The binder, a nanobody, covers a helical surface on a four-helix bundle protein from Algoriphagus, where a strip of hydrophobic side chains runs between charged ones. All structures and binding changes described here are computational predictions rather than observations.

Target sequence: MKEQLKLRCKVFALSVIEMTEGLARKNATFPICNQIIRSSTSIGANYRAALRARSKAEFLSKLGIVEEEADETLYWLELIKDSGLGEASVIDPIWKECNELLSIFIATIKTSKENQKSSRNPINKSNT

Starting nanobody sequence: DVQLQASGGGSVQAGGSLRLSCVASQNINDFVYLGWYRQVPGSQRERVALIDKDTAIYAGSVEGRFTISRDNAKNSIYLQMNNLKPEDSAVYYCRALGRGSYWGQGTQVTVSS

Co-folded model of the target and the binder:
Amino acid sequence: MKEQLKLRCKVFALSVIEMTEGLARKNATFPICNQIIRSSTSIGANYRAALRARSKAEFLSKLGIVEEEADETLYWLELIKDSGLGEASVIDPIWKECNELLSIFIATIKTSKENQKSSRNPINKSNT
Amino acid sequence: DVQLQASGGGSVQAGGSLRLSCVASQNINDFVYLGWYRQVPGSQRERVALIDKDTAIYAGSVEGRFTISRDNAKNSIYLQMNNLKPEDSAVYYCRALGRGSYWGQGTQVTVSS
Repeated sequence: MKEQLKLRCKVFALSVIEMTEGLARKNATFPICNQIIRSSTSIGANYRAALRARSKAEFLSKLGIVEEEADETLYWLELIKDSGLGEASVIDPIWKECNELLSIFIATIKTSKENQKSSRNPINKSNT
Repeated sequence: DVQLQASGGGSVQAGGSLRLSCVASQNINDFVYLGWYRQVPGSQRERVALIDKDTAIYAGSVEGRFTISRDNAKNSIYLQMNNLKPEDSAVYYCRALGRGSYWGQGTQVTVSS
């Protein structure tokens, strides 16, 4: 549900913040931390904005940003692991969670676009 | 400085139930999130359940069978595991998150078919 996904995105961002505290202190660490903190925290922030959208178009636009930020976060995680700045045992679970979130958002966007293409059937609101 | 003591694991037949407990050394209200994770040898640790004040999230594989709860007076969180399956066999870890991240030592759950 929407509240559960909001919580999940926030917990994900907190895990990234925690991870950055344990990275090797090298020249590349600071620029990469800036990038991943921005991208990972933007996932939840833009998802919240999407839930407050006043139109389907605004909703899809905000979800598009969420998808991009999740994919970008995956890239930063891969760089952190492959460069040796972070340990695989720490990075891999974070990468897996980010990838699951990305998959959820891709599916949500696809479903939302498919519903937008479907004719809008008038729903009879009378109940018996 | 924060210690989490997990207990309640054991061996059970498929379809059975277990309740895991985790006692914190400090007031659990000081943390934003509390949860349970599990790890099978050779695999990475995965989130099973996590709770804040009013919302719980579950892994899809355990939804409807597992329930996370908290008892602030006892500084404890629990994981009620019903209808256990062999694929639920793992070491289960409790976690506190928010102002840092803290892990319990784990408790083994073994489900035989």

Residues are numbered sequentially along each chain, not by an antibody scheme. The strip comprises target Leu7, Val11 and Leu14, with Lys10 and Glu18 nearby. Each variant is made from the working design, the best so far, and compared with it. Substitutions are always in the binder and are carried forward only where stated.

The first variant, Asp52Thr, alters a CDR2 residue that rests against target Leu7. Per the model, it probably impairs recognition of the target. No reliable binding pose emerges, so any explanation is tentative, but the shorter reach or lost charge of threonine may be a drawback near target Lys10.

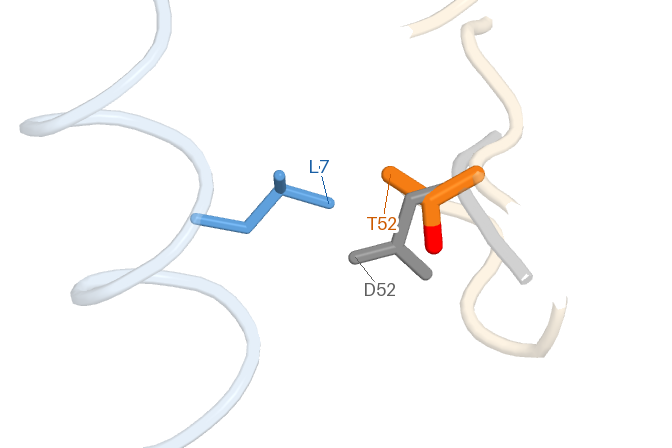
Asp52Thr superimposed on the earlier design's pose beside target Leu7, with the old side chain gray, the new one orange and target residues blue. In every panel, a dashed line is a polar contact in that particular model; only those that persist from model to model count as bonds in the text.

Ser101Glu replaces a CDR3 serine that hydrogen-bonds to target Glu18. Judged against the working design, its predicted hold is looser. The model cannot place this variant with confidence, plausibly because two carboxylates now repel each other where a hydroxyl served as a partner.

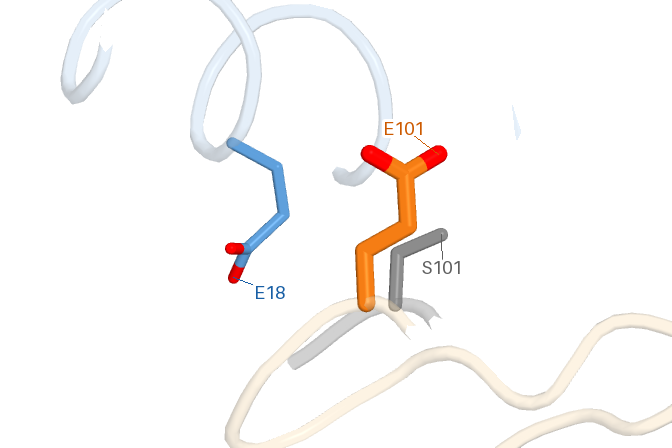
Ser101Glu shown with target Glu18.

Ile57Met changes a CDR2 side chain lying against target Gln4, Leu7 and Arg8. The computed effect is reduced engagement, and the pose becomes uncertain. Methionine is also hydrophobic, but being flexible and unbranched it may fill this site less snugly.

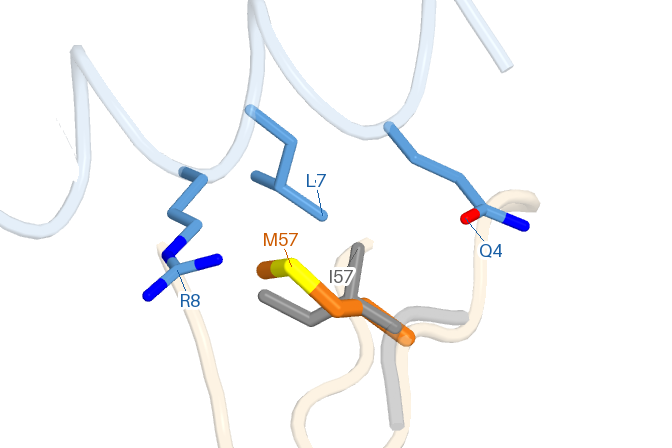
Ile57Met shown with target Gln4, Leu7 and Arg8.

The next variant combines Asp52Phe, Thr55Phe and Leu97Asn. Of the original residues, Asp52 touches target Leu7, Thr55 touches target Gln4 and Leu7, and Leu97 grazes target Glu18. The variant is predicted to bind less strongly, and no dependable pose is found. Two aromatic rings may crowd CDR2, although the three effects cannot be separated.

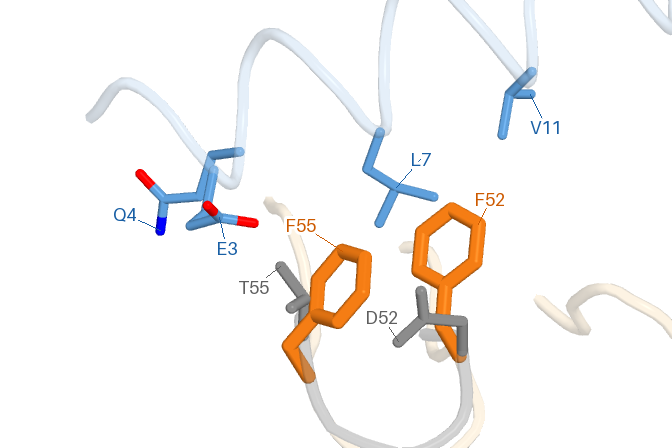
Thr55Phe and Asp52Phe superimposed on the earlier design's pose, with target Glu3, Gln4, Leu7 and Val11.

Arg95Pro replaces the arginine at the base of CDR3 that forms a salt bridge with target Glu18. According to the model, recognition probably suffers, and the binder's placement is unresolved. Besides removing the charge, proline restricts the backbone and lacks an amide hydrogen, so it may distort the strand leading into the loop.

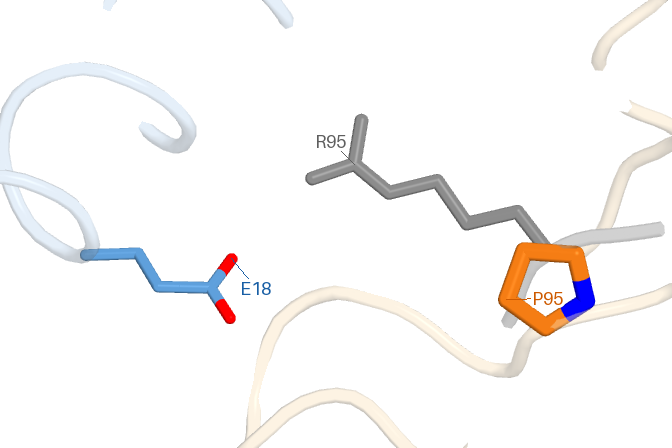
Arg95Pro shown with target Glu18.

Arg95Asp reverses the charge of the same partner of target Glu18. The modelled hold is about as firm as that of the working design. Asp95 makes no persistent contact with the target. The salt bridge therefore seems dispensable, which suggests that the proline result reflects backbone geometry more than lost charge.

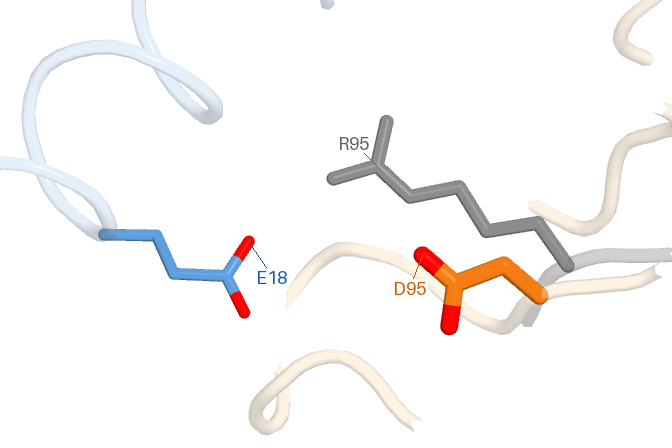
Arg95Asp shown with target Glu18.

Leu50Ser alters the CDR2 leucine that sits against target Val11. Predicted engagement falls, and the model settles on no convincing pose. A small polar serine would probably leave this part of the hydrophobic strip poorly covered.

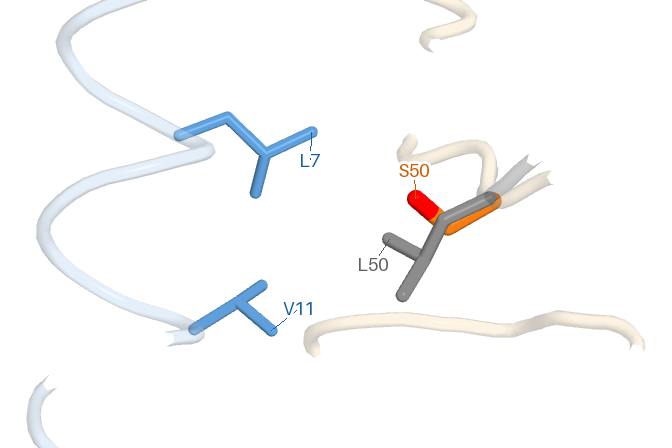
Leu50Ser shown with target Leu7 and Val11.

Gly100Arg adds a long, positive side chain at a CDR3 position that has no lasting contact with the target. The variant is predicted to bind far more strongly and becomes the working design. Arg100 makes no lasting contact either. Elsewhere, binder Leu97 comes to rest on target Leu14, while binder Tyr33 loses contact with target Leu7 and Leu14. These contacts do not explain so large a gain, though replacing a flexible glycine may favor a useful loop shape.

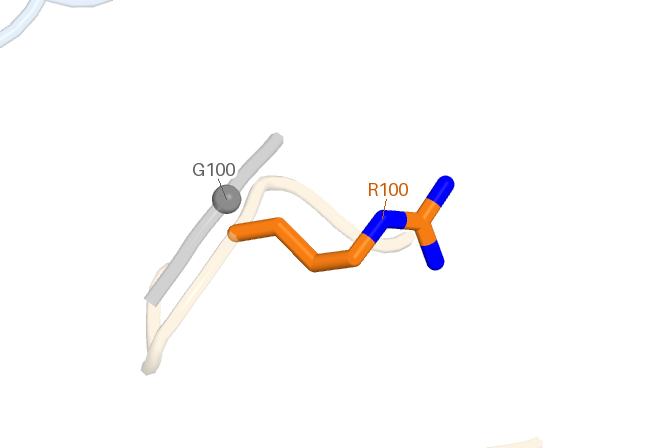
Gly100Arg, with no target residue near enough to be drawn.

Thr55Gln changes a CDR2 residue that now lies against target Glu3, Gln4 and Leu7. Per the model, it probably impairs recognition severely, leaving no trustworthy pose. A longer, unbranched polar side chain may fit poorly where compact threonine meets the helix.

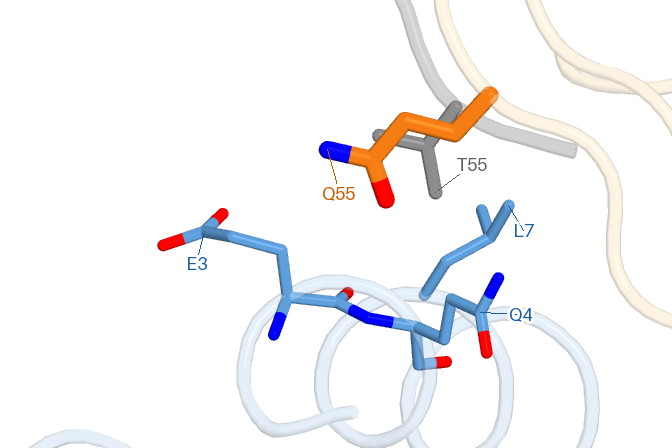
Thr55Gln shown with target Glu3, Gln4 and Leu7.

Tyr33His, Asp52Glu and Thr55Val are introduced together. Beforehand, Tyr33 in CDR1 contacts target Val11, Asp52 contacts target Leu7, and Thr55 contacts target Glu3, Gln4 and Leu7. The predicted hold is firmer, and all three substitutions enter the working design. His33 only brushes target Val11 and Leu14, Glu52 keeps target Leu7 and adds a salt bridge to target Lys10, and Val55 retains the contacts of threonine. Binder Leu50 gains contact with target Leu7, while binder Leu97 draws back from target Leu14. Glutamate's extra methylene plausibly lets it reach the lysine, and valine offers threonine's shape without the hydroxyl, but no single substitution can be credited.

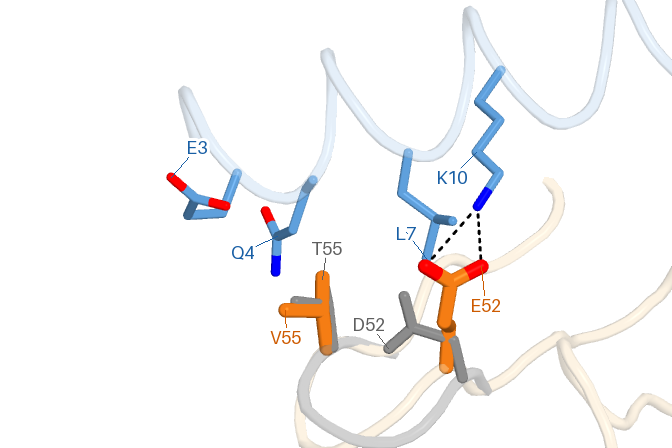
Thr55Val and Asp52Glu shown with target Glu3, Gln4, Leu7 and Lys10.

Ile57Ala trims the side chain that meets target Gln4, Leu7 and Arg8 to a methyl group. Computed engagement drops sharply, and no well-defined pose remains. Alanine is probably too small to cover the leucine and the aliphatic stems of the neighboring residues.

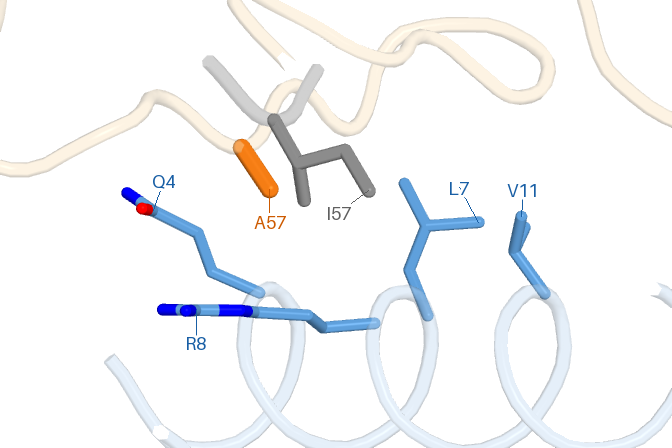
Ile57Ala shown with target Gln4, Leu7, Arg8 and Val11.

Ile57Tyr puts an aromatic ring in place of the same isoleucine, facing target Gln4, Leu7 and Arg8. The variant is expected to bind much less strongly and cannot be placed reliably. Added bulk does not appear to help, perhaps because the ring is too large for the space.

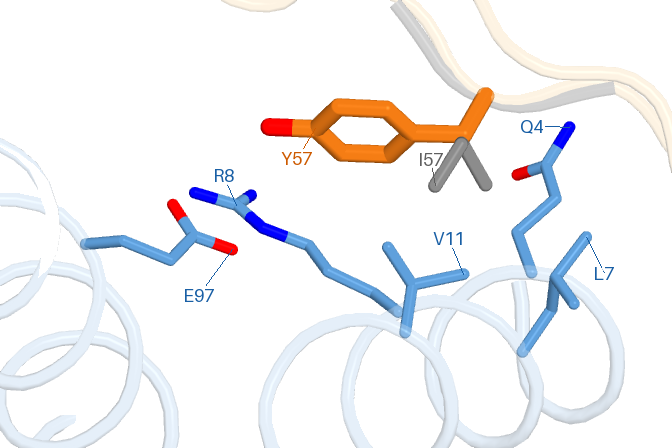
Ile57Tyr superimposed on the earlier design's pose, with target Gln4, Leu7, Arg8, Val11 and Glu97.

Ser101Arg replaces a serine that by now makes only glancing contact with target Glu18. In the model it probably enhances recognition, and it is kept in the working design. Arg101 lies along target Glu18 and forms salt bridges with both Glu18 and Glu21. A long positive side chain appears to complement this acidic patch, consistent with the earlier result for glutamate.

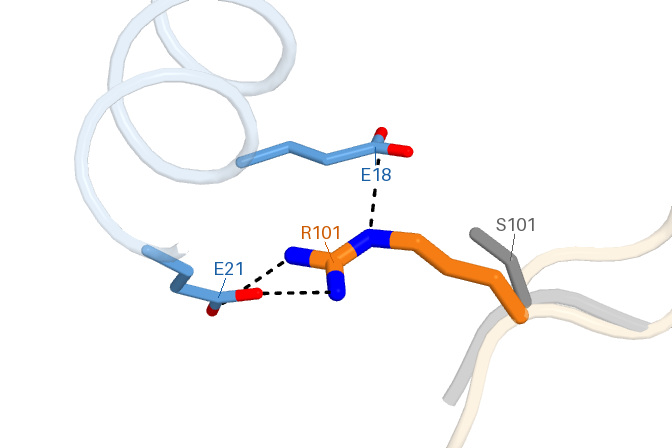
Ser101Arg shown with target Glu18 and Glu21.

Ile57Val removes a single carbon from the residue contacting target Gln4, Leu7 and Arg8. Against the working design, the predicted hold is far looser. Val57 still touches all three, although binder Arg47 loses its contact with target Val11. The contacts account only poorly for a loss this large. Together with methionine, alanine and tyrosine, the result suggests that the site depends on the particular size and shape of isoleucine.

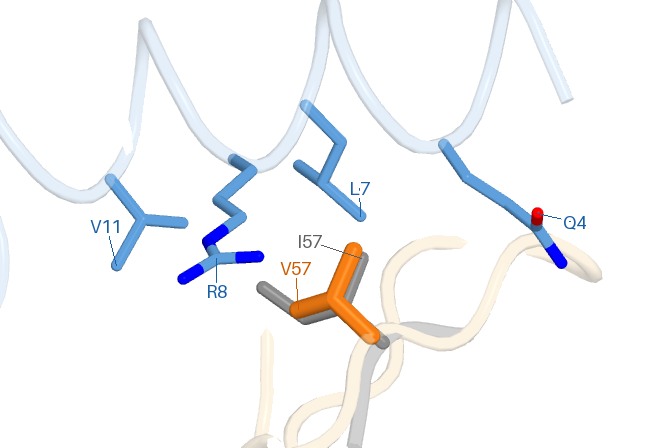
Ile57Val shown with target Gln4, Leu7, Arg8 and Val11.

Another variant combines Val55Ile, Leu97Trp and Arg101Asp. In the working design, Val55 lies against target Glu3, Gln4 and Leu7, Leu97 skims target Leu14, and Arg101 pairs with target Glu18 and Glu21. Modelled engagement is greatly reduced. Ile55 and Trp97 make much the same contacts as their predecessors, whereas Asp101 loses both salt bridges and brings a negative charge close to target Glu18. The charge reversal is the likeliest cause, though this variant does not isolate it.

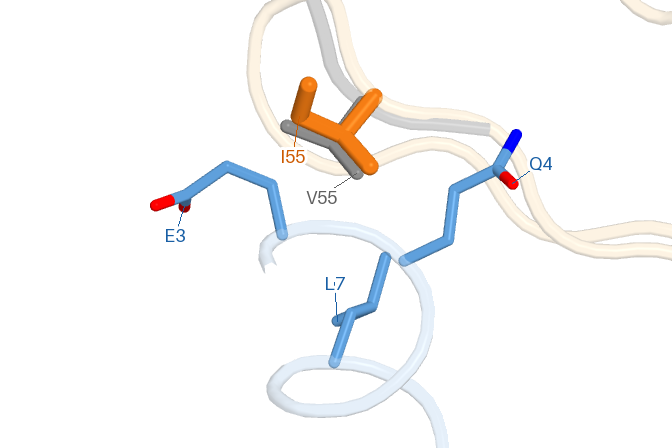
Val55Ile shown with target Glu3, Gln4 and Leu7.

The best design overall carries Tyr33His, Asp52Glu, Thr55Val, Gly100Arg and Ser101Arg. It is predicted to bind far better than the starting nanobody, and its interface is modelled with confidence.

Final nanobody sequence: DVQLQASGGGSVQAGGSLRLSCVASQNINDFVHLGWYRQVPGSQRERVALIEKDVAIYAGSVEGRFTISRDNAKNSIYLQMNNLKPEDSAVYYCRALGRRRYWGQGTQVTVSS

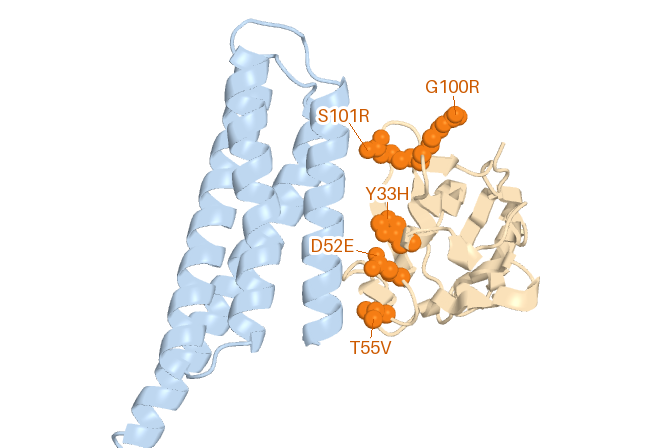
The final complex, with the target pale blue, the binder pale orange and side chains that differ from the start shown as orange spheres.

For this target, the predictions favor closely fitted aliphatic side chains on and around target Leu7 and Val11: leucine at binder position 50, isoleucine at 57 and a compact, branched residue such as valine at 55. Around them they favor complementary charges, with binder Arg101 against target Glu18 and Glu21 and, on evidence from a combined variant only, binder Glu52 against target Lys10. Binder Arg100 is strongly favored despite making no steady contact, whereas the salt bridge from binder Arg95 appears optional. The framework contributes untested contacts, with binder Gln44 on target Ser89 and Pro93 and binder Arg47 paired with target Glu97. In the binder, the predictions argue against an acidic residue at 101, proline at 95, serine at 50, threonine at 52, glutamine at 55 and even conservative replacements of Ile57.